# Study questions: a minibinder against a PaaI family thioesterase

The target is a PaaI family thioesterase from Roseobacteraceae, and the binder is a minibinder of 63 residues. The site poses a mixed chemical problem. Its strands offer a greasy patch (L25, V33, A35, L92, L93, F113), but acids surround it (E5, E23, E26, D37, E116), with one basic residue, R95, among them. A binder must fill the patch and also satisfy the charges.

All structures and binding effects here are computed, not measured. Each variant is compared with the baseline, the best design so far.

Target sequence: MTPFEFAQTVFDAQPFTRDLGAELLEASADGVVVALDLAPRHLQQHGIVHGGVLSAMADIALAFAGGLAMGSDAVTSEFKINYIRPVTGAGLLVRAEALGVTKRQAVVQARVFAGEALCCVAQGTIIRV

Starting binder, the first baseline: MLTPEEIAAQMREEVKGKRLTINEIMAVRRKWMAVAKENGYGSDSEAAEAVREIVRQLLEPFR

Computed backbone of the complex, before any changes:
């Protein structure tokens, strides 16, 4: 089973991630790419993307990138996100990669794009379970 | 009954010379993964990997 196939199996098994509508585009020990077609259910009351959707996309990408970099099942211990600009439009792309890896944890960074615009940056700690 | 090479060639021709949005790239990915599946190729197949490689190249502007 390739790293991508393994990650895809885990990704598809997550009810929350399926309900969100996120798709796994790339996955290896070197990083992950996750995308989302935006739908009305992702919007807050003024028609911009809900911050919770942005943070969910970042968390998913951080966790998968950390888990693949460690080669282990993993969970997010913590992360920080900066919301750089409001998001409108049709699609999100998140790129995540580990910055530092030990046997028991990975420090991981994620960048969230709406089109070519960087709309969020996140960094967090992913721990082995 | 397309081969992995034919699937890749047809997909590359469809996207040739285009600057696609994130949503368009996702739509193209879904289409060609469905074509691979219709031709009997699973997600870990040579055909599916070829589709992923083309998508990876389309995503380079979004770094």
């Amino acid at each position: 089973m390739t790293p991508f196939e393994f990650a895809q199996t885990v990704f598809d098994a997550q009810p929350f991630t399926r309900d969100l509508g996120a798709e796994l585009l790339e996955a290896s020990a070197d990083g992950v790419v996750v995308a989302l077609d935006l739908a009305p259910r992702h919007l807050q009351q003024h028609g911009i993307v809900h911050g919770g959707v942005l943070s969910a996309m970042a968390d998913i990408a951080l966790a998968f990138a950390g888990g693949l970099a460690m080669g282990s099942d993993a969970v997010t211990s913590e992360f920080k996100i900066n919301y750089i600009r409001p998001v409108t439009g049709a699609g999100l792309l998140v790129r995540a990669e580990a910055l530092g890896v030990t046997k028991r944890q990975a420090v991981v960074q994620a960048r969230v794009f709406a089109g070519e615009a960087l709309c969020c940056v996140a960094q967090g700690t992913i721990i082995r379970v | 009954m397309l081969t992995p090479e034919e699937i890749a060639a047809q997909m590359r021709e469809e996207v040739k010379g285009k600057r696609l949005t994130i949503n368009e790239i996702m739509a193209v990915r879904r289409k060609w993964m469905a074509v691979a599946k219709e031709n009997g190729y699973g997600s870990d197949s040579e055909a599916a990997e070829a589709v992923r490689e083309i998508v990876r190249q389309l995503l380079e502007p979004f770094r």

In the starting model, helix 2 of the binder (I22, N23, M26, R29, R30) covers L92, L93, E23 and D37 of the target. Helix 3 and the C-terminal tail (R52, R56, L59, F62, R63) reach F4, E26, L93 and R95.

1. Problem: The binder's I22, on helix 2, packs on the target's L92, L93 and G115. D44, in a loop, sits against E5, acid beside acid. Kindly let me know what you would expect I22S with D44N to do to the strength of binding, if anything.
Solution: Probably weaken it, by prediction; the baseline stays. S22 keeps only L93, while N44 still packs on E5. Serine is small and polar, so it likely fills the greasy patch poorly, though the pair is not separated.

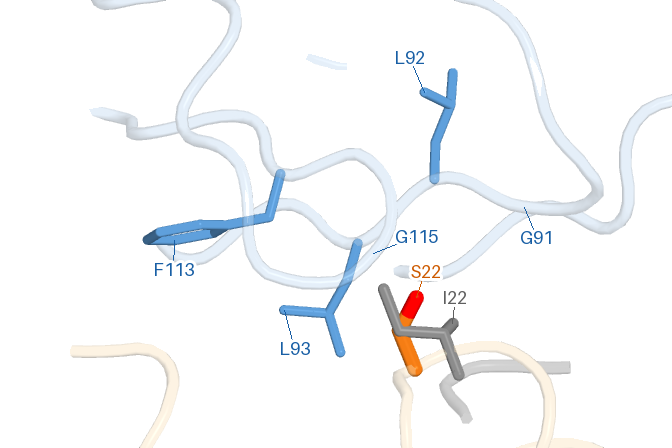
Close-up of I22S, with the old side chain gray, the new one orange and target residues, including L92, L93 and G115, blue. Only one of the repeated predictions is pictured each time, with dashes for its possible hydrogen bonds; a bond that most other predictions lack is treated as absent in the text.

2. Problem: R19, in a loop, only grazes the target's E116, and I22 packs as before. Does R19E with I22L do anything to binding at all?
Solution: Yes, it is predicted to weaken it by a large margin, so the baseline stays. The model finds no reliable placement for either new residue. E19 would bring an acid towards acidic E116, a plausible but unproven cause.

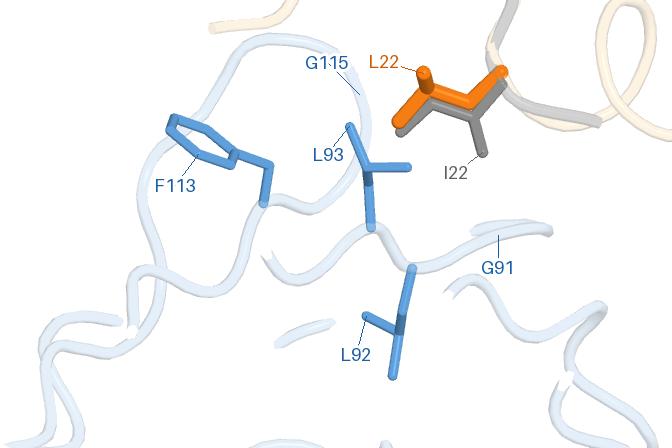
Close-up of I22L, laid onto the earlier design's pose, near target residues L92, L93 and G115.

3. Problem: R63, the binder's last residue, lies near the target's R95, two like charges together. If R63M were adopted, would it be worth keeping for binding purposes?
Solution: No, predicted binding declines steeply with it, and the baseline stays. The mutation removes a charge clash, yet M63 has no dependable pose. The contacts do not explain why.

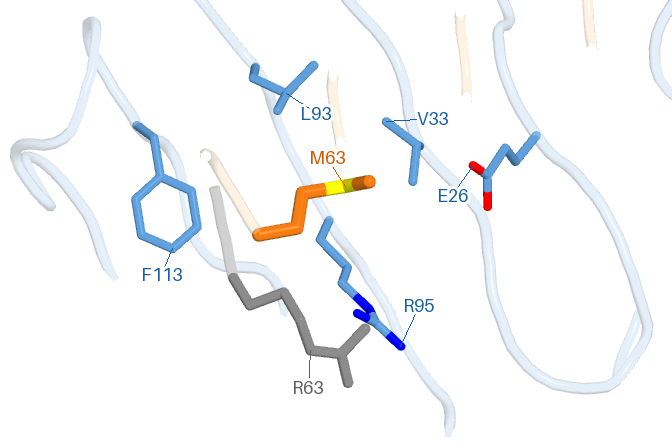
Close-up of R63M near target residues L93, R95 and F113.

4. Problem: M26, on helix 2, packs on the target's E23, A35, L36 and D37. R52, on helix 3, packs on F4. Determine whether the M26F, R52S variant retains, exceeds, or falls short of the baseline's binding.
Solution: It falls far short, by prediction, and the baseline stays. Neither new side chain is placed with any certainty. Phenylalanine is bulkier and stiffer than methionine and may not fit, but R52S could equally be to blame.

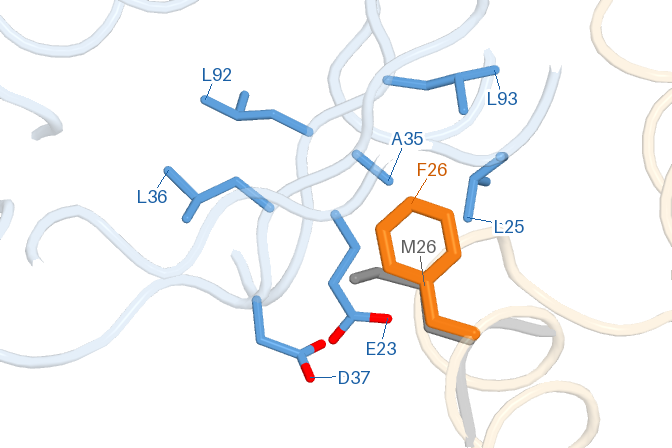
Close-up of M26F, laid onto the earlier design's pose, near target residues E23, A35, L36 and D37.

5. Problem: R29, on helix 2, forms a salt bridge with the target's E23, hydrogen-bonds to the backbone of L24 and packs on L25. Comment on whether R29H favours or disfavours binding to the target.
Solution: It favours binding, by prediction, and this variant becomes the baseline. H29 keeps only the packing on L25. Elsewhere, S43 gains a hydrogen bond to E5, R63 packs on R95, and L59 trades L93 for V33. The lost contacts at position 29 do not account for the gain, so its cause stays open.

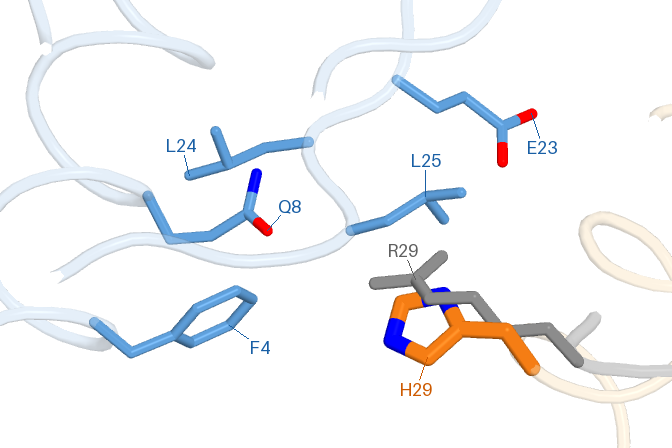
Close-up of R29H near target residues E23, L24 and L25.

6. Problem: In the new baseline, I22 packs on the target's G91, L92, L93 and G115. L59, on helix 3, packs on L25 and V33, and its backbone hydrogen-bonds to R95. Tell me whether I22W with L59F affects how the binder binds the target.
Solution: It seems to: predicted binding weakens greatly, and the baseline stays. Neither aromatic residue gets a trustworthy pose. Two larger side chains at once may overfill the patch.

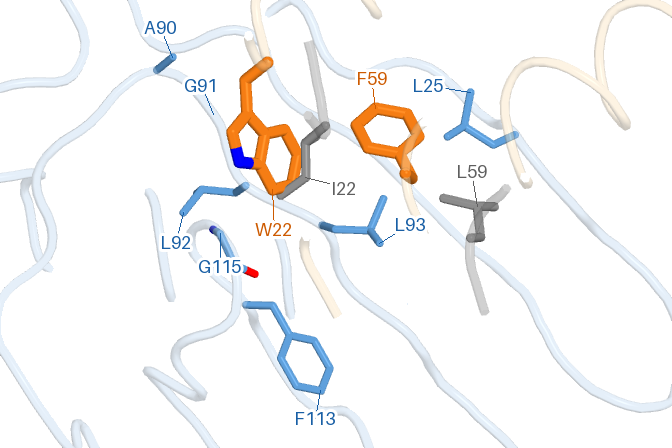
Close-up of I22W and L59F near target residues L25, L92, L93 and G115.

7. Problem: R52 packs on the target's F4, and R63 packs on R95 despite the like charge. Kindly let me know what you would expect R52N with R63I to do to the strength of binding, if anything.
Solution: Probably weaken it, and by a lot, according to the prediction; the baseline stays. Both new residues lack a reliable position. Asparagine is shorter than arginine and may reach F4 less well, but the two mutations cannot be told apart.

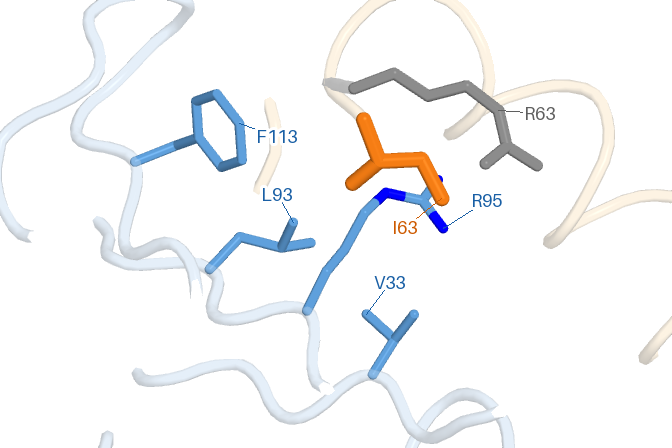
Close-up of R63I, laid onto the earlier design's pose, near target residues V33, L93, R95 and F113.

8. Problem: M26 still packs on the target's E23, A35, L36 and D37, and R63 on R95. Does M26I with R63L do anything to binding at all?
Solution: Yes, the prediction is that it weakens it severely, so the baseline stays. The model cannot place either residue well. At position 63, leucine offers R95 only a greasy surface, which may suit a charged partner poorly.

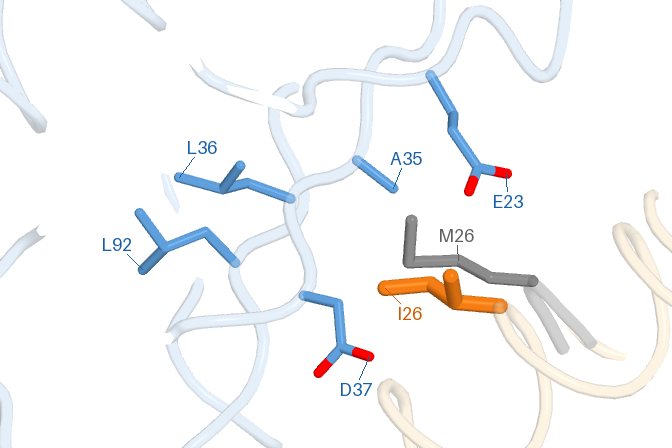
Close-up of M26I near target residues E23, A35, L36 and D37.

9. Problem: I22 packs on the target's G91, L92, L93 and G115. F62, in the tail, packs on L93, G115 and E116, with a backbone hydrogen bond to R95. If I22L with F62D were adopted, would it be worth keeping for binding purposes?
Solution: No, binding is predicted to decline sharply with it, and the baseline stays. No firm pose emerges for either residue. F62D swaps a greasy ring for an acid near E116, a likely but not isolated cause.

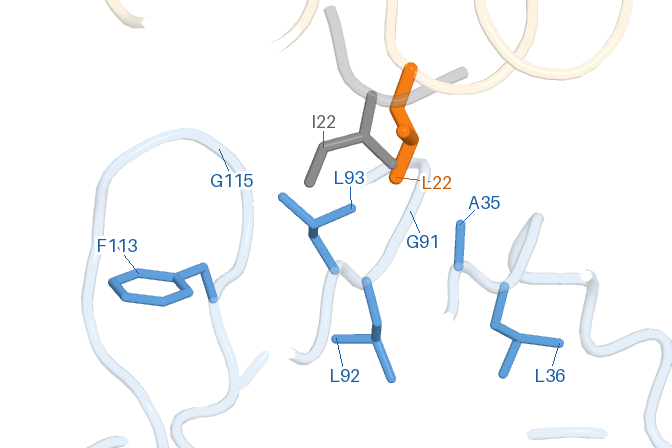
Close-up of I22L near target residues G91, L92, L93 and G115.

10. Problem: M26 keeps its contacts with the target's E23, A35, L36 and D37. L59 packs on L25 and V33, with its backbone bonded to R95. Determine whether the M26I, L59M variant retains, exceeds, or falls short of the baseline's binding.
Solution: It falls short, by prediction, and the baseline stays. I26 keeps only A35 and D37, perhaps because isoleucine is shorter than methionine. M59 packs on V33 and L93 and keeps the backbone bond. I22 gains F113 and A114, without rescuing the variant.

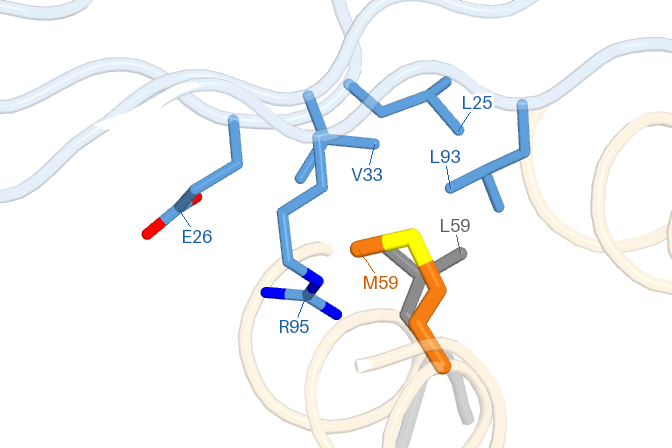
Close-up of L59M near target residues L25, V33, L93 and R95.

11. Problem: N23, near the start of helix 2, hydrogen-bonds to the target's D37 and to the backbone of A90 and G91, and packs on A90. R63 packs on R95. Comment on whether N23P with R63Q favours or disfavours binding to the target.
Solution: It favours binding, by prediction, and this variant becomes the baseline. P23 loses the hydrogen bonds but packs on D37, A90 and G91. Q63 still packs on R95. Glutamine removes the like charge yet stays polar, which may help, though the pair shares the credit.

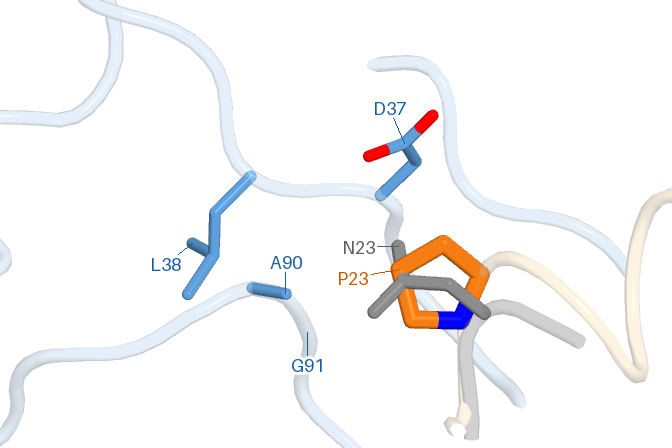
Close-up of N23P near target residues D37, A90 and G91.

12. Problem: R19 now forms a salt bridge with the target's E116, and M26 packs on E23, A35, L36 and D37. Tell me whether R19I with M26L affects how the binder binds the target.
Solution: It seems to: predicted binding weakens by a wide margin, and the baseline stays. L26 keeps every old contact and adds L25, but I19 holds nothing steadily. Losing the charge pair with E116 is the likelier cause, though not an isolated one.

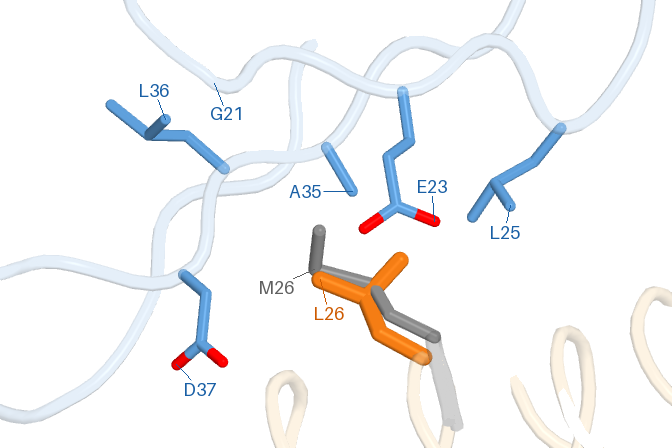
Close-up of M26L near target residues E23, L25, A35, L36 and D37.

13. Problem: L59 packs on the target's L25 and L93, with a backbone hydrogen bond to R95. P61, in the tail, packs on E116. Kindly let me know what you would expect L59I with P61R to do to the strength of binding, if anything.
Solution: Probably strengthen it, by prediction, and this variant becomes the baseline. I59 packs on V33 and L93 and keeps the backbone bond. R61 adds a salt bridge with E116, opposite charges that plausibly help, though L59I came along too.

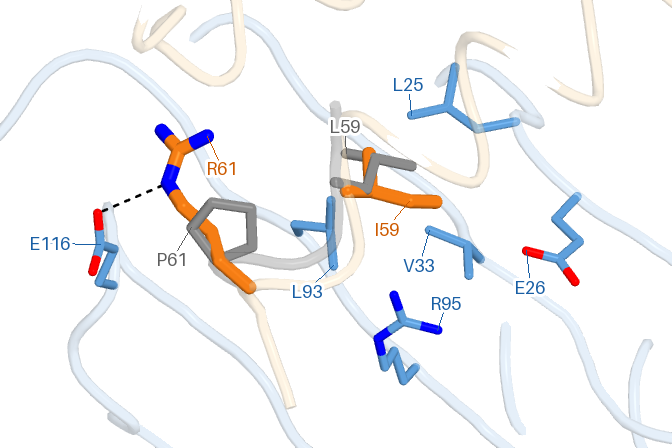
Close-up of L59I and P61R near target residues V33, L93, R95 and E116.

14. Problem: F62 packs on the target's L93, F113, G115 and E116, and its backbone hydrogen-bonds to R95. Does F62M do anything to binding at all?
Solution: Yes, it is predicted to weaken it, so the baseline stays. M62 merely skims G115 and E116, and I59 loses V33 and its backbone bond to R95. Methionine lacks the broad aromatic face that probably anchors this tail.

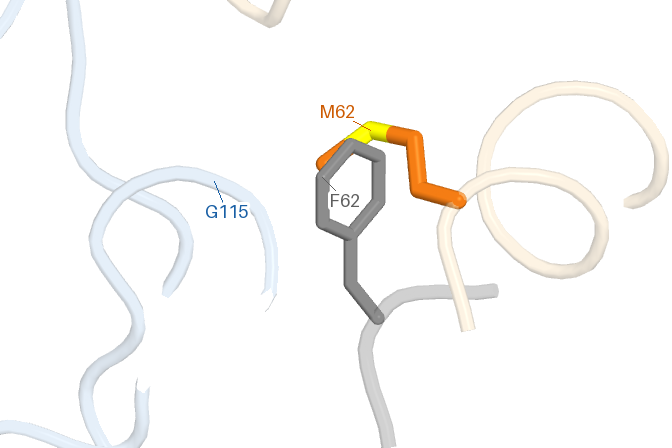
Close-up of F62M, with the old binder laid onto the new pose, near target residue G115.

15. Problem: R52 packs on the target's F4. If R52F were adopted, would it be worth keeping for binding purposes?
Solution: No, predicted binding declines with it, and the baseline stays. F52 still packs on F4, ring against ring, but D44 loses its hydrogen bonds to T2 and its packing on E5. Those losses may explain the result; why they follow is unclear.

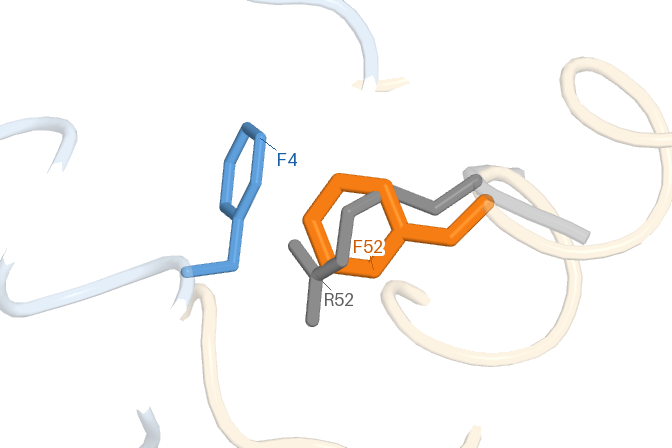
Close-up of R52F near target residue F4.

16. Problem: R56, on helix 3, packs on the target's E26 and forms a salt bridge with it. F62 packs on L93, F113, G115 and E116. Determine whether the R56H, F62D variant retains, exceeds, or falls short of the baseline's binding.
Solution: It falls far short, by prediction, and the baseline stays. H56 keeps E26 through a hydrogen bond, but D62 is left with a marginal touch on E116. An acid there probably suits neither the greasy patch nor E116.

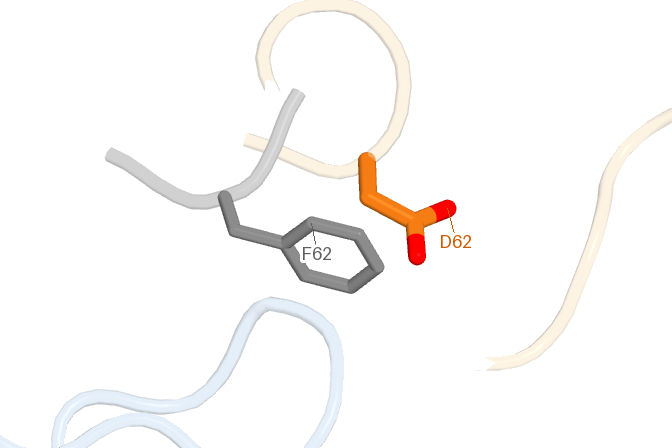
Close-up of F62D, with the old binder laid onto the new pose and no target residue close enough to be drawn.

17. Problem: I59 packs on the target's V33 and L93, and its backbone hydrogen-bonds to R95. Comment on whether I59V favours or disfavours binding to the target.
Solution: It does neither, by prediction, and the baseline stays. V59 loses V33 but keeps L93 and the backbone bond. Valine is only slightly smaller and just as greasy, which may be why little changes.

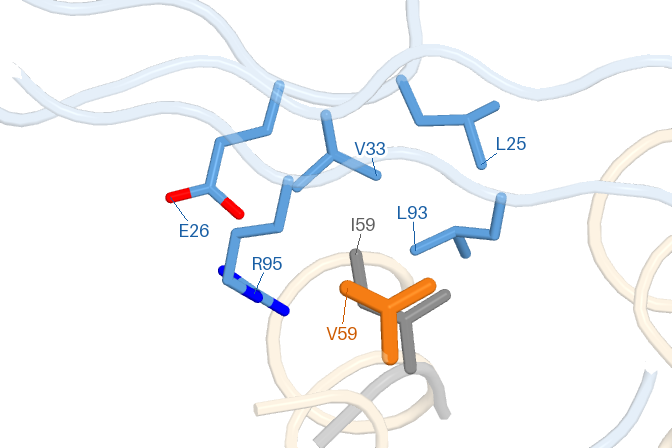
Close-up of I59V near target residues V33, L93 and R95.

18. Problem: I25, on helix 2, brushes the target's L25, and E60, on helix 3, lies at the edge of R95. Tell me whether I25E with E60R affects how the binder binds the target.
Solution: It seems to: predicted binding weakens, and the baseline stays. E25 just reaches L93, R60 just reaches R95, and R61 stops packing on E116. An acid near leucine and a base near arginine both look unfavourable, but the pair is not separated.

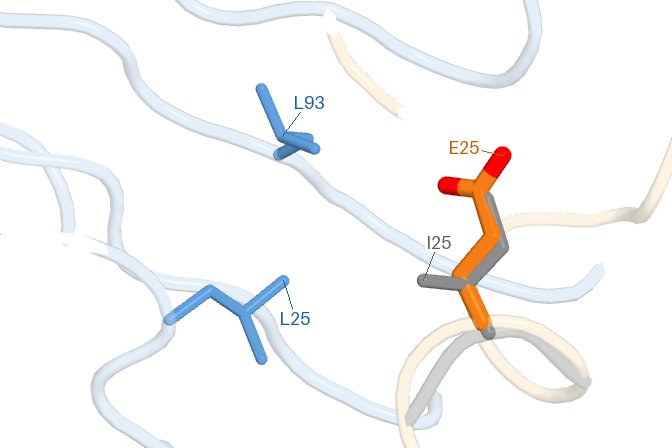
Close-up of I25E near target residues L25 and L93.

19. Problem: I22 packs on the target's G91, L92, L93 and G115. Kindly let me know what you would expect I22L, now alone, to do to the strength of binding, if anything.
Solution: Probably weaken it, by prediction; the baseline stays. L22 gains A35 but loses G115, while P23 loses G91, S43 its bond to E5 and F62 its packing on F113. Leucine is equally greasy but differently branched, so shape probably matters here.

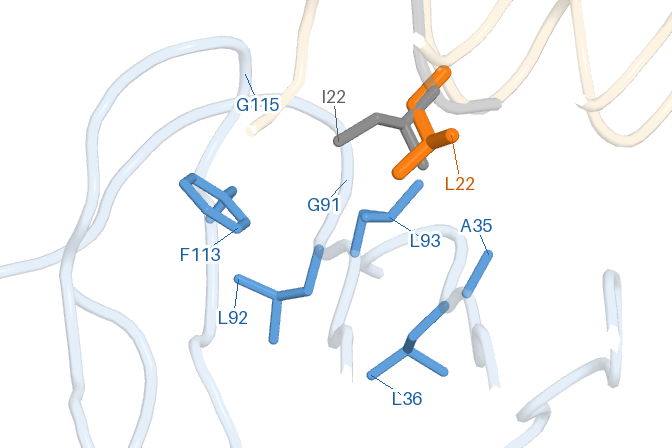
Close-up of I22L near target residues A35, G91, L92, L93 and G115.

The best design overall is the variant from question 13. It carries N23P, R29H, L59I, P61R and R63Q, and its predicted binding is far better than the start's.

Final binder: MLTPEEIAAQMREEVKGKRLTIPEIMAVHRKWMAVAKENGYGSDSEAAEAVREIVRQLIERFQ

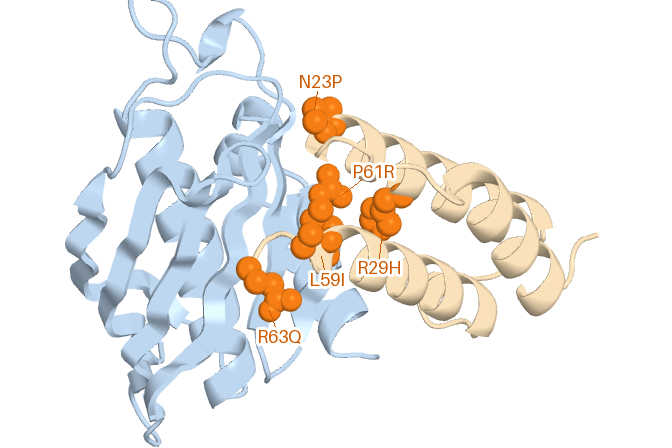
The whole final complex, target pale blue and binder pale orange, with the side chains that differ from the start as orange spheres.

What does this target want from a binder? The predictions favor a greasy core with charges matched around it. At position 22 they favor isoleucine: leucine alone weakens predicted binding, and no variant with serine or tryptophan does better. Position 62 wants a phenylalanine; methionine alone is worse, and both variants with aspartate fall far behind. Position 59 accepts isoleucine or valine about equally. Methionine at 26 is the safest choice, though its replacements were only tried in pairs.

Around the core, basic side chains suit the acids: R19 and R61 pair with E116, R30 with E23, and R56 with E26. The evidence for R19 and R61 comes from paired mutations. R52 is best kept against F4, since even an aromatic replacement loses ground. Charge is not everything, because R29H gives up a salt bridge and still gains.

Near R95, avoid a purely greasy residue at position 63: methionine alone does badly, and isoleucine and leucine do badly in pairs. Glutamine appears in an improved variant, but alongside N23P. Avoid, too, acids facing E116 and polar or oversized residues in the greasy patch.